Researcher: The target is apoptosis-associated speck-like protein containing a CARD, isoform X1, from Electrophorus electricus, possibly just one domain of it.

Target sequence: MVSVLLLKYLEELGKKEMDKFKWFLAQGVDNYNKIPHGILEDAQSREALVSTLISKYEPDRAGRLTVLVFRKMDKNFPASQLESDLGKVSTTVLSSSKGVTFVDKYRVELIQRVRLVDPIADDLKPLIGDEKYANIRSSRTSQDKMRVLYSFLSGGATIKEKFYESLLKNELYLVKDLAGDSVPH

Starting minibinder: TKKARLLARLQKIYANMIKKALKQAKDDDDDDDDDDDDDDDKKKKKKRAKAKLAMIISFYRNEVKELKQMP

Backbone model:
């Protein structure tokens, strides 16, 4: 599904925009290895470019890279739409992960027992945005903060995985107690 | 239908990748018909080409699985 999404968004680029997209790929972007210019020139169709991205980076990394390049091109609206669509596709794959299973299974226990909700909200802020973050922070009790936080988890598996990672960071003892798992981090 | 159209596009994308990976595996076989002196490098290239093909097929299978799970 990632590859079809990438094709959809890349088909909307004109010639100059496609040349700019390839230029960023050749320069290298953040932690991504650059693609040699000759390989990019050989990708003369949108399908061939998608095939090149998938072959080099695998589907999930290629999707995230494309969002990043769109933002560097100042195409923020397509970048945000693609990021949202990729999140929807990834939900099925991530929903079977240990973190997603854990936070769904122990919802009641986590609402009752998590105390360091504000640091967890800090970790989630990039995913939930300022308004939802403020709603968590303004709640009076830890339990109410957690109930508000859980209302946002329906947003997908990515948020749930980040929440689980934050639980491991901020509430490690609680996570170990609930899971009965002695595995260190 | 919508799923059938998406599947056809997905197959077109991966057909190009599979075609390239098969060509790389064939080129490695054709180049080493008559010499035995550098077997380690040729074995590495052939193993790498096969591993890349298997990886591409794995990506294809996963994306088809995701598509079938779509409503």
């Amino acid at each position: 599904m990632v590859s079809v999404l990438l094709l959809k968004y890349l088909e909307e680029l004109g010639k100059k925009e496609m040349d700019k997209f390839k230029w960023f790929l050749a320069q290298g972007v953040d932690n991504y290895n650059k693609i040699p210019h000759g390989i990019l020139e050989d990708a003369q169709s949108r399908e061939a470019l998608v095939s090149t991205l998938i072959s080099k980076y695998e589907p999930d990394r290629a999707g995230r890279l494309t969002v990043l390049v769109f933002r560097k091109m100042d195409k923020n609206f397509p970048a945000s739409q693609l990021e949202s669509d990729l999140g929807k596709v990834s939900t099925t794959v991530l929903s079977s992960s240990k973190g997603v299973t854990f936070v769904d299974k122990y919802r009641v226990e986590l609402i009752q027992r998590v105390r360091l909700v504000d640091p967890i909200a800090d970790d989630l802020k990039p995913l939930i945005g300022d308004e939802k973050y403020a709603n968590i922070r303004s709640s009076r009790t830890s339990q109410d903060k957690m109930r508000v936080l859980y209302s946002f988890l329906s947003g997908g598996a990515t948020i749930k995985e980040k929440f689980y990672e934050s639980l491991l960071k901020n509430e490690l003892y609680l996570v170990k107690d609930l899971a009965g798992d002695s595995v260190p981090h | 239908t919508k799923k059938a159209r998406l599947l056809a596009r997905l197959q077109k994308i991966y057909a190009n990748m599979i075609k390239k990976a098969l060509k790389q595996a064939k080129d490695d076989d054709d180049d080493d018909d008559d010499d035995d002196d550098d077997d380690d490098d040729k074995k590495k290239k052939k193993k790498r080409a096969k591993a890349k093909l298997a990886m591409i097929i794995s990506f294809y299978r996963n994306e088809v699985k995701e598509l079938k799970q779509m409503p």

Modeller: All structures and binding effects here come from computation rather than measurement.

Researcher: What happens with aspartate in place of binder Tyr14 and isoleucine in place of Lys52, Glu63 and Leu67?

Modeller: Glu63 hydrogen-bonds to the target's backbone at Met1, Val2 and Ser3, and to the Ser3 side chain. Lys52 hydrogen-bonds to target Ser55, while Tyr14 and Leu67 only graze the target. The candidate scores below the starting design, our reference, and has no reliable placement. Isoleucine side chains cannot make those bonds, which may explain it.

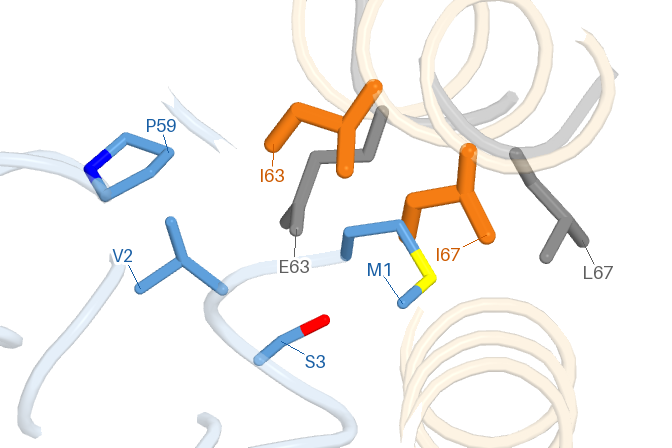
Isoleucines in place of binder Glu63 and Leu67 near target Met1, Val2 and Ser3, with old side chains gray, new ones orange and target residues blue. Only one of the repeated predictions is pictured each time, with dashes for its possible hydrogen bonds; the text goes by what most predictions agree on, which may be fewer bonds.

Researcher: And glutamate in place of Lys12, aspartate in place of Asn16 and lysine in place of Glu63?

Modeller: Lys12 rests against target Glu47, Asn16 brushes that same patch, and Glu63 holds the target's N-terminus. This is a poorer predicted binder, with an uncertain position. Plausibly the new acids repel Glu47, and lysine cannot accept hydrogen bonds from backbone amides.

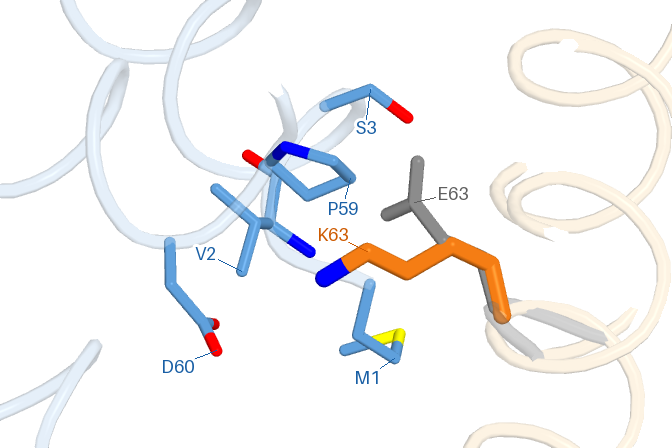
Lysine in place of binder Glu63, overlaid near target Met1, Val2 and Ser3.

Researcher: What about phenylalanine in place of Tyr14, with tyrosine in place of Glu63?

Modeller: Tyr14 lightly touches target Ser3, Ile54 and Pro59, near Glu63's hydrogen bonds. The modelled interface deteriorates, and no dependable arrangement emerges. A bulky ring probably cannot stand in for the carboxylate, though the lost Tyr14 hydroxyl could also matter.

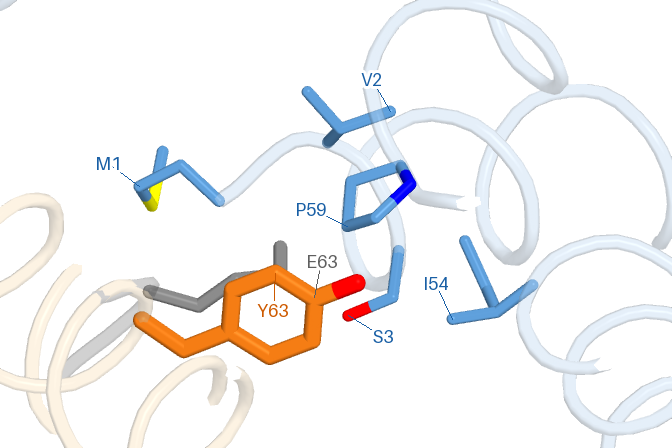
Tyrosine in place of binder Glu63, overlaid near target Met1, Ser3 and Pro59.

Researcher: Suppose we put tyrosine in place of Arg9, asparagine in place of Leu10 and leucine in place of Tyr14?

Modeller: Arg9 lies against target Leu7 and forms a salt bridge with Glu11, Leu10 covers target Val4, and Tyr14 makes glancing contact. The swaps are predicted to diminish binding, leaving the docking unresolved. Polar asparagine against hydrophobic Val4 is one possible cause.

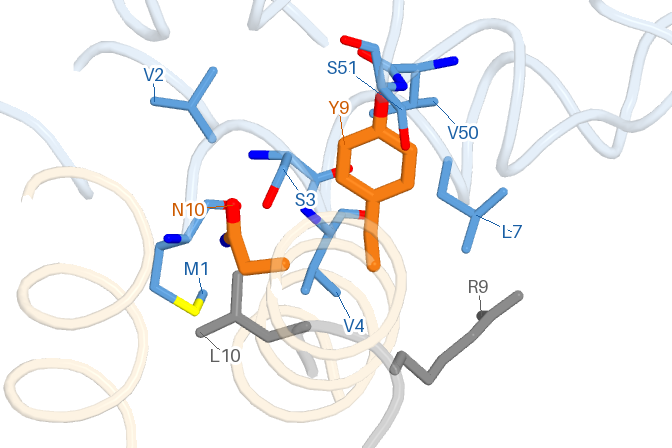
Tyrosine and asparagine in place of binder Arg9 and Leu10, overlaid near target Val4 and Leu7.

Researcher: How about isoleucine in place of Asn16 and arginine in place of Ser58?

Modeller: Asn16 skims target Glu47, Ala48 and Ser51, and Ser58 has no lasting contact. This candidate scores far above the reference and replaces it. Ile16 settles firmly against that same patch, while Arg58 finds no consistent partner. Better nonpolar packing is the likely reason, although both swaps also favor helix formation or burial in ways this pairing cannot separate.

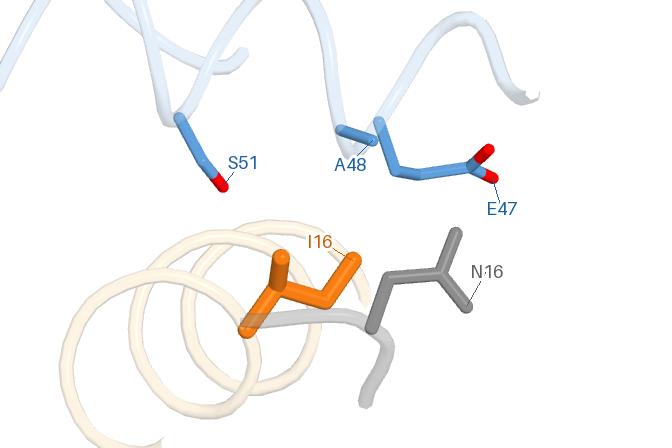
Isoleucine in place of binder Asn16 beside target Glu47, Ala48 and Ser51.

Researcher: From there, valine in place of Arg9 and glutamine in place of Phe59?

Modeller: Arg9 contacts target Leu7 and Glu11, and Phe59 leans on target Glu58 and Pro59. The result is expected to be a much weaker binder. Val9 keeps Leu7 without the salt bridge, and Gln59 keeps only Pro59. The binder shifts, and its Glu66 loses target Val93. Removing the aromatic face may loosen the second helix.

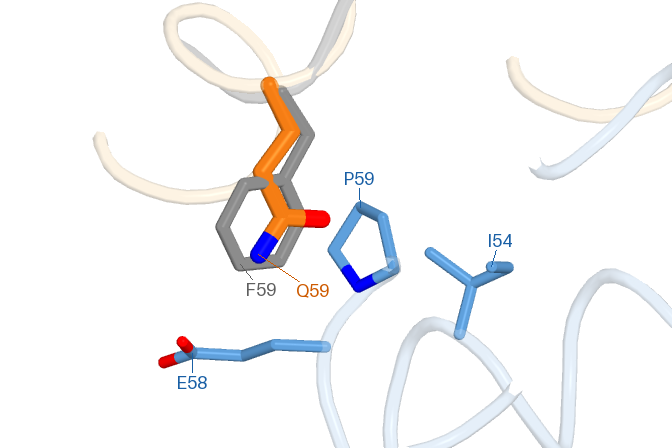
Glutamine in place of binder Phe59 near target Glu58 and Pro59.

Researcher: What does tyrosine in place of Glu63 do alongside threonine in place of Gln69?

Modeller: Besides its hydrogen bonds, Glu63 now presses against target Ser3 and Pro59. Gln69 just reaches target Thr92, Val93 and Ser96. The modelled interface deteriorates sharply, with no trustworthy placement. Losing the carboxylate seems more consequential than shortening a peripheral side chain.

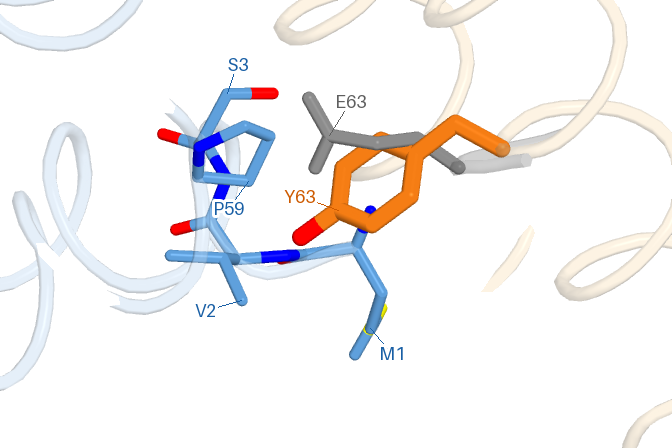
Tyrosine in place of binder Glu63, overlaid near target Met1, Val2, Ser3 and Pro59.

Researcher: And alanine in place of Lys20, with glutamine in place of Glu63?

Modeller: Lys20 grazes target Ala48 and Thr52, while Glu63 bonds to the N-terminal backbone. This is a far poorer predicted binder, its position undetermined. Glutamine has glutamate's shape but trades a charged oxygen for a donor group, so the site may need the full carboxylate. The Lys20 swap could contribute too.

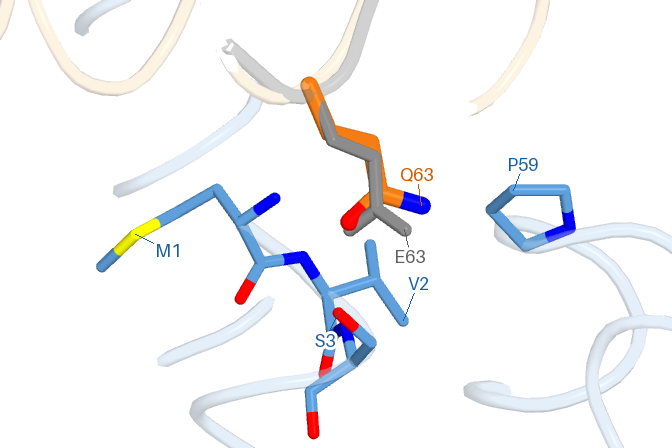
Glutamine in place of binder Glu63, overlaid near target Met1, Val2 and Ser3.

Researcher: What about serine in place of Met17 and threonine in place of Gln69?

Modeller: Met17 lies across target Ser51, Ile54 and Ser55, and Gln69 sits at the rim. The candidate scores below the reference. Ser17 hydrogen-bonds to Ser51 and Ser55, Thr69 only brushes target Thr92, and binder Tyr14 gains a bond to Ser3 and packing against Ile54. These contacts don't explain the decline. Since docking survives with Thr69, however, Tyr63 probably caused the earlier loss of placement.

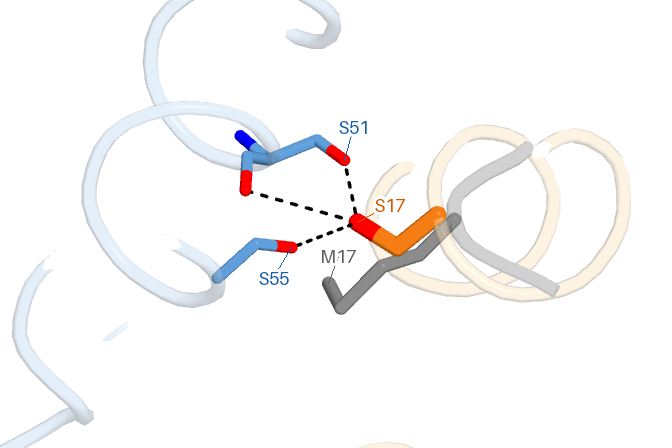
Serine in place of binder Met17 beside target Ser51 and Ser55.

Researcher: Consider histidine in place of Ile13 and tyrosine in place of Met70.

Modeller: Ile13 nestles among target Ser3, Leu7, Glu47, Val50 and Ser51, with a backbone hydrogen bond to Ser51. Met70 touches target Met1. The pair is predicted to diminish binding greatly, and no credible complex emerges. A polar ring probably fits badly in Ile13's snug, partly hydrophobic pocket.

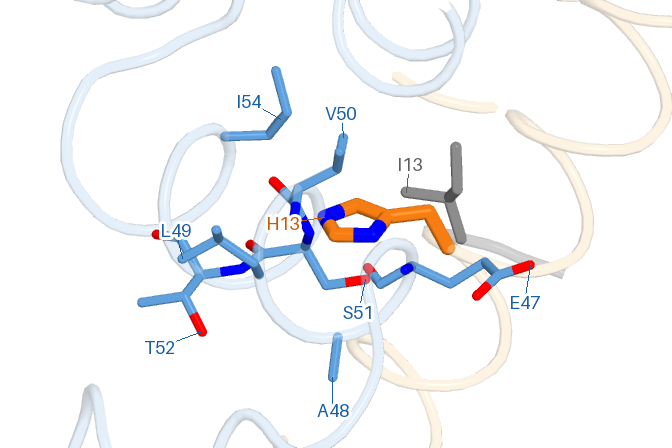
Histidine in place of binder Ile13, overlaid near target Glu47, Val50 and Ser51.

Researcher: And glutamate in place of Lys52, isoleucine in place of Lys65 and aspartate in place of Glu66?

Modeller: Lys52 now only skims target Ser55, Lys65 has no regular partner, and Glu66 rests on target Met1 and Val93. This is expected to be a weaker binder. Glu52 and Ile65 make no persistent contact, and Asp66 only grazes Met1, Val89 and Val93, although binder Glu63 gains packing against Met1. Aspartate may be too short here.

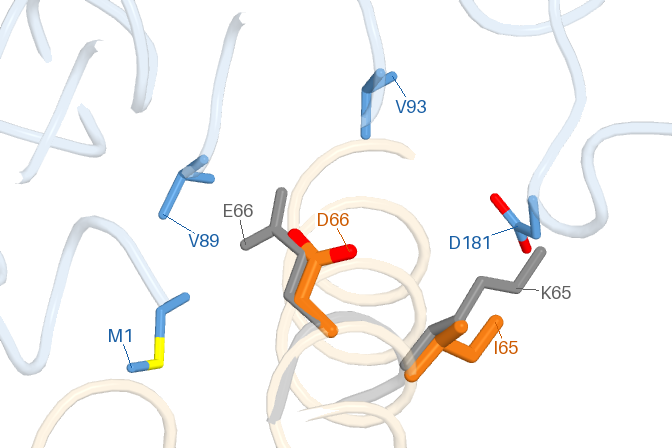
Aspartate and isoleucine in place of binder Glu66 and Lys65, with target Met1, Val89 and Val93.

Researcher: What happens with alanine in place of Met17, phenylalanine in place of Ala51, methionine in place of Ala54 and glutamine in place of Glu66?

Modeller: Met17 covers target Ser51, Ile54 and Ser55, neither alanine engages the target, and Glu66 contacts target Met1 and Val93. The modelled interface improves, making this the reference. The binder shifts, and Phe51 reaches target Thr158 and Lys162. Ala17's backbone hydrogen-bonds to target Ser51, Gln66 touches Met1 and bonds to its backbone, and Met54 stays unengaged. Binder Tyr14 also gains target Ile54, and Glu63 gains Met1. The added aromatic contact and hydrogen bonds may help, but no swap can be credited alone.

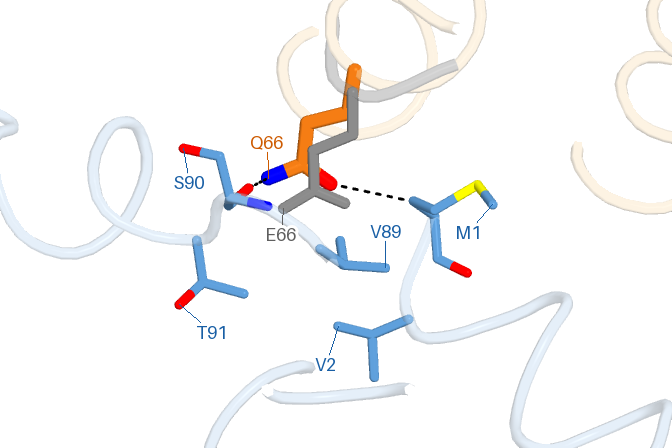
Glutamine in place of binder Glu66 near target Met1, Val89 and Ser90.

Researcher: How about arginine in place of Lys12, tryptophan in place of Asn62 and isoleucine in place of Glu63?

Modeller: Lys12 meets target Glu47, Asn62 sits against target Val93, and Glu63 still grips the N-terminus. The candidate scores far below the reference, with no settled position. Isoleucine gives up Glu63's hydrogen bonds, and tryptophan may add crowding.

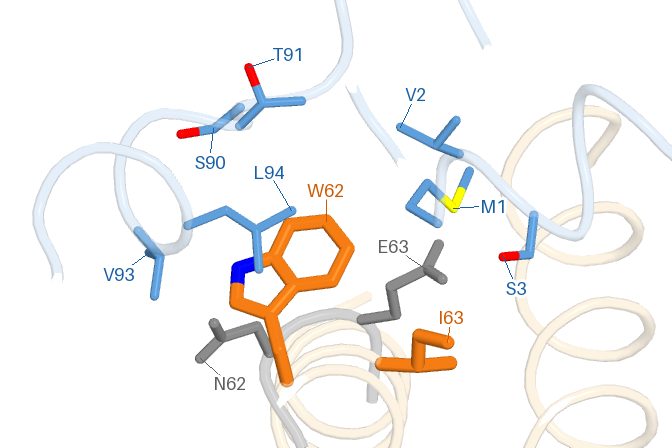
Isoleucine and tryptophan in place of binder Glu63 and Asn62, overlaid near target Met1, Ser3 and Val93.

Researcher: And leucine in place of Ile13, tyrosine in place of Phe51 and histidine in place of Gln66?

Modeller: Ile13 fills the pocket by target Leu7 and Val50, Phe51 contacts target Thr158 and Lys162, and Gln66 bonds to target Met1. This is a much poorer predicted binder, and its docking is unreliable. The pocket may need isoleucine's particular branching, but the other swaps also alter interface residues.

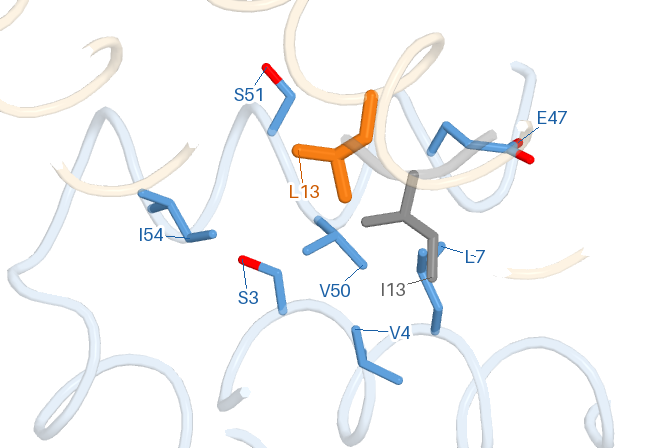
Leucine in place of binder Ile13 among target Ser3, Leu7, Val50 and Ser51.

Researcher: What about lysine in place of Arg9, glycine in place of Asn62 and isoleucine in place of Leu67?

Modeller: Arg9 contacts target Leu7 and pairs with Glu11, Asn62 lies against target Val93, and Leu67 brushes target Met1. Together the swaps are predicted to boost binding, so this becomes the reference. Lys9 keeps Leu7 without the salt bridge, Gly62 scarcely reaches Val93, and Ile67 sits firmly against Met1. That closer fit may outweigh the losses, and the Glu11 bridge appears dispensable.

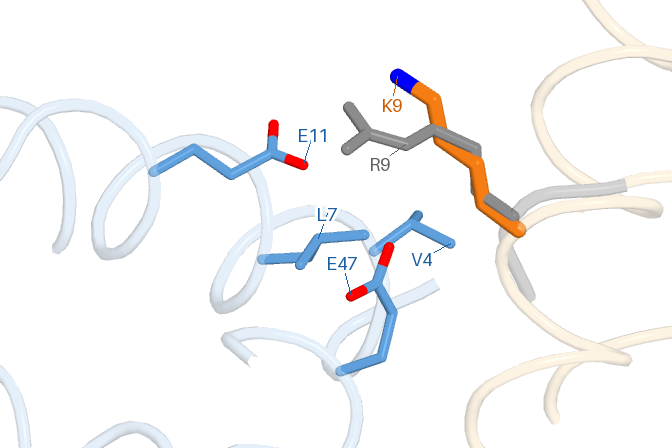
Lysine in place of binder Arg9 near target Leu7 and Glu11.

Researcher: Which design is best overall?

Modeller: That last candidate. It is expected to be a far stronger binder than the starting design, and its interface is modelled with confidence. It carries Lys9, Ile16, Ala17, Phe51, Met54, Arg58, Gly62, Gln66 and Ile67.

Final sequence: TKKARLLAKLQKIYAIAIKKALKQAKDDDDDDDDDDDDDDDKKKKKKRAKFKLMMIIRFYRGEVKQIKQMP

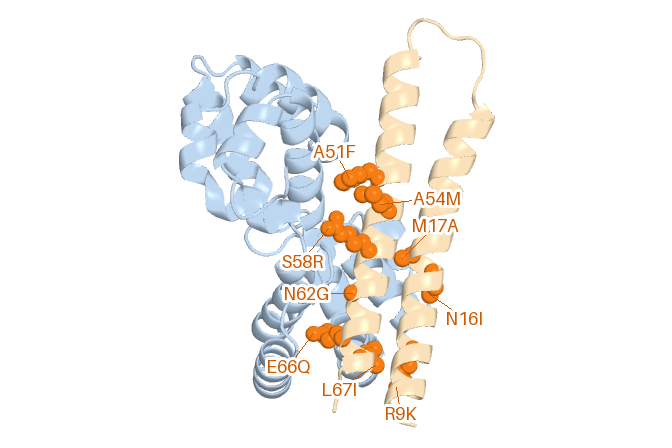
The final complex, with the target pale blue, the binder pale orange and side chains that differ from the start as orange spheres.

Researcher: What does this target want from a binder?

Modeller: The predictions favor glutamate at binder position 63, bonding to the target's N-terminal backbone and Ser3. Every candidate replacing it lost reliable docking, though always with other swaps present. They also favor nonpolar residues around target Met1, such as Ile67 and Met70, with Gln66 now bonding to the backbone of target Val89 and Ser90.

On the first helix, they favor Ile13 in the pocket by target Leu7 and Val50, Ile16 over Glu47, Ala48 and Ser51, Leu10 against Val4, and a positive Lys12 pairing with Glu47. On the second, they favor aromatic Phe59 against target Pro59 and Phe51 against Thr158, Glu161 and Lys162, with Arg58 forming a salt bridge to Glu161 in the final model.

They argue against acids facing target Glu47, polar replacements at binder positions 10, 13 and 59, a shortened side chain at 66, and assuming that similar residues are interchangeable at 13 or 63.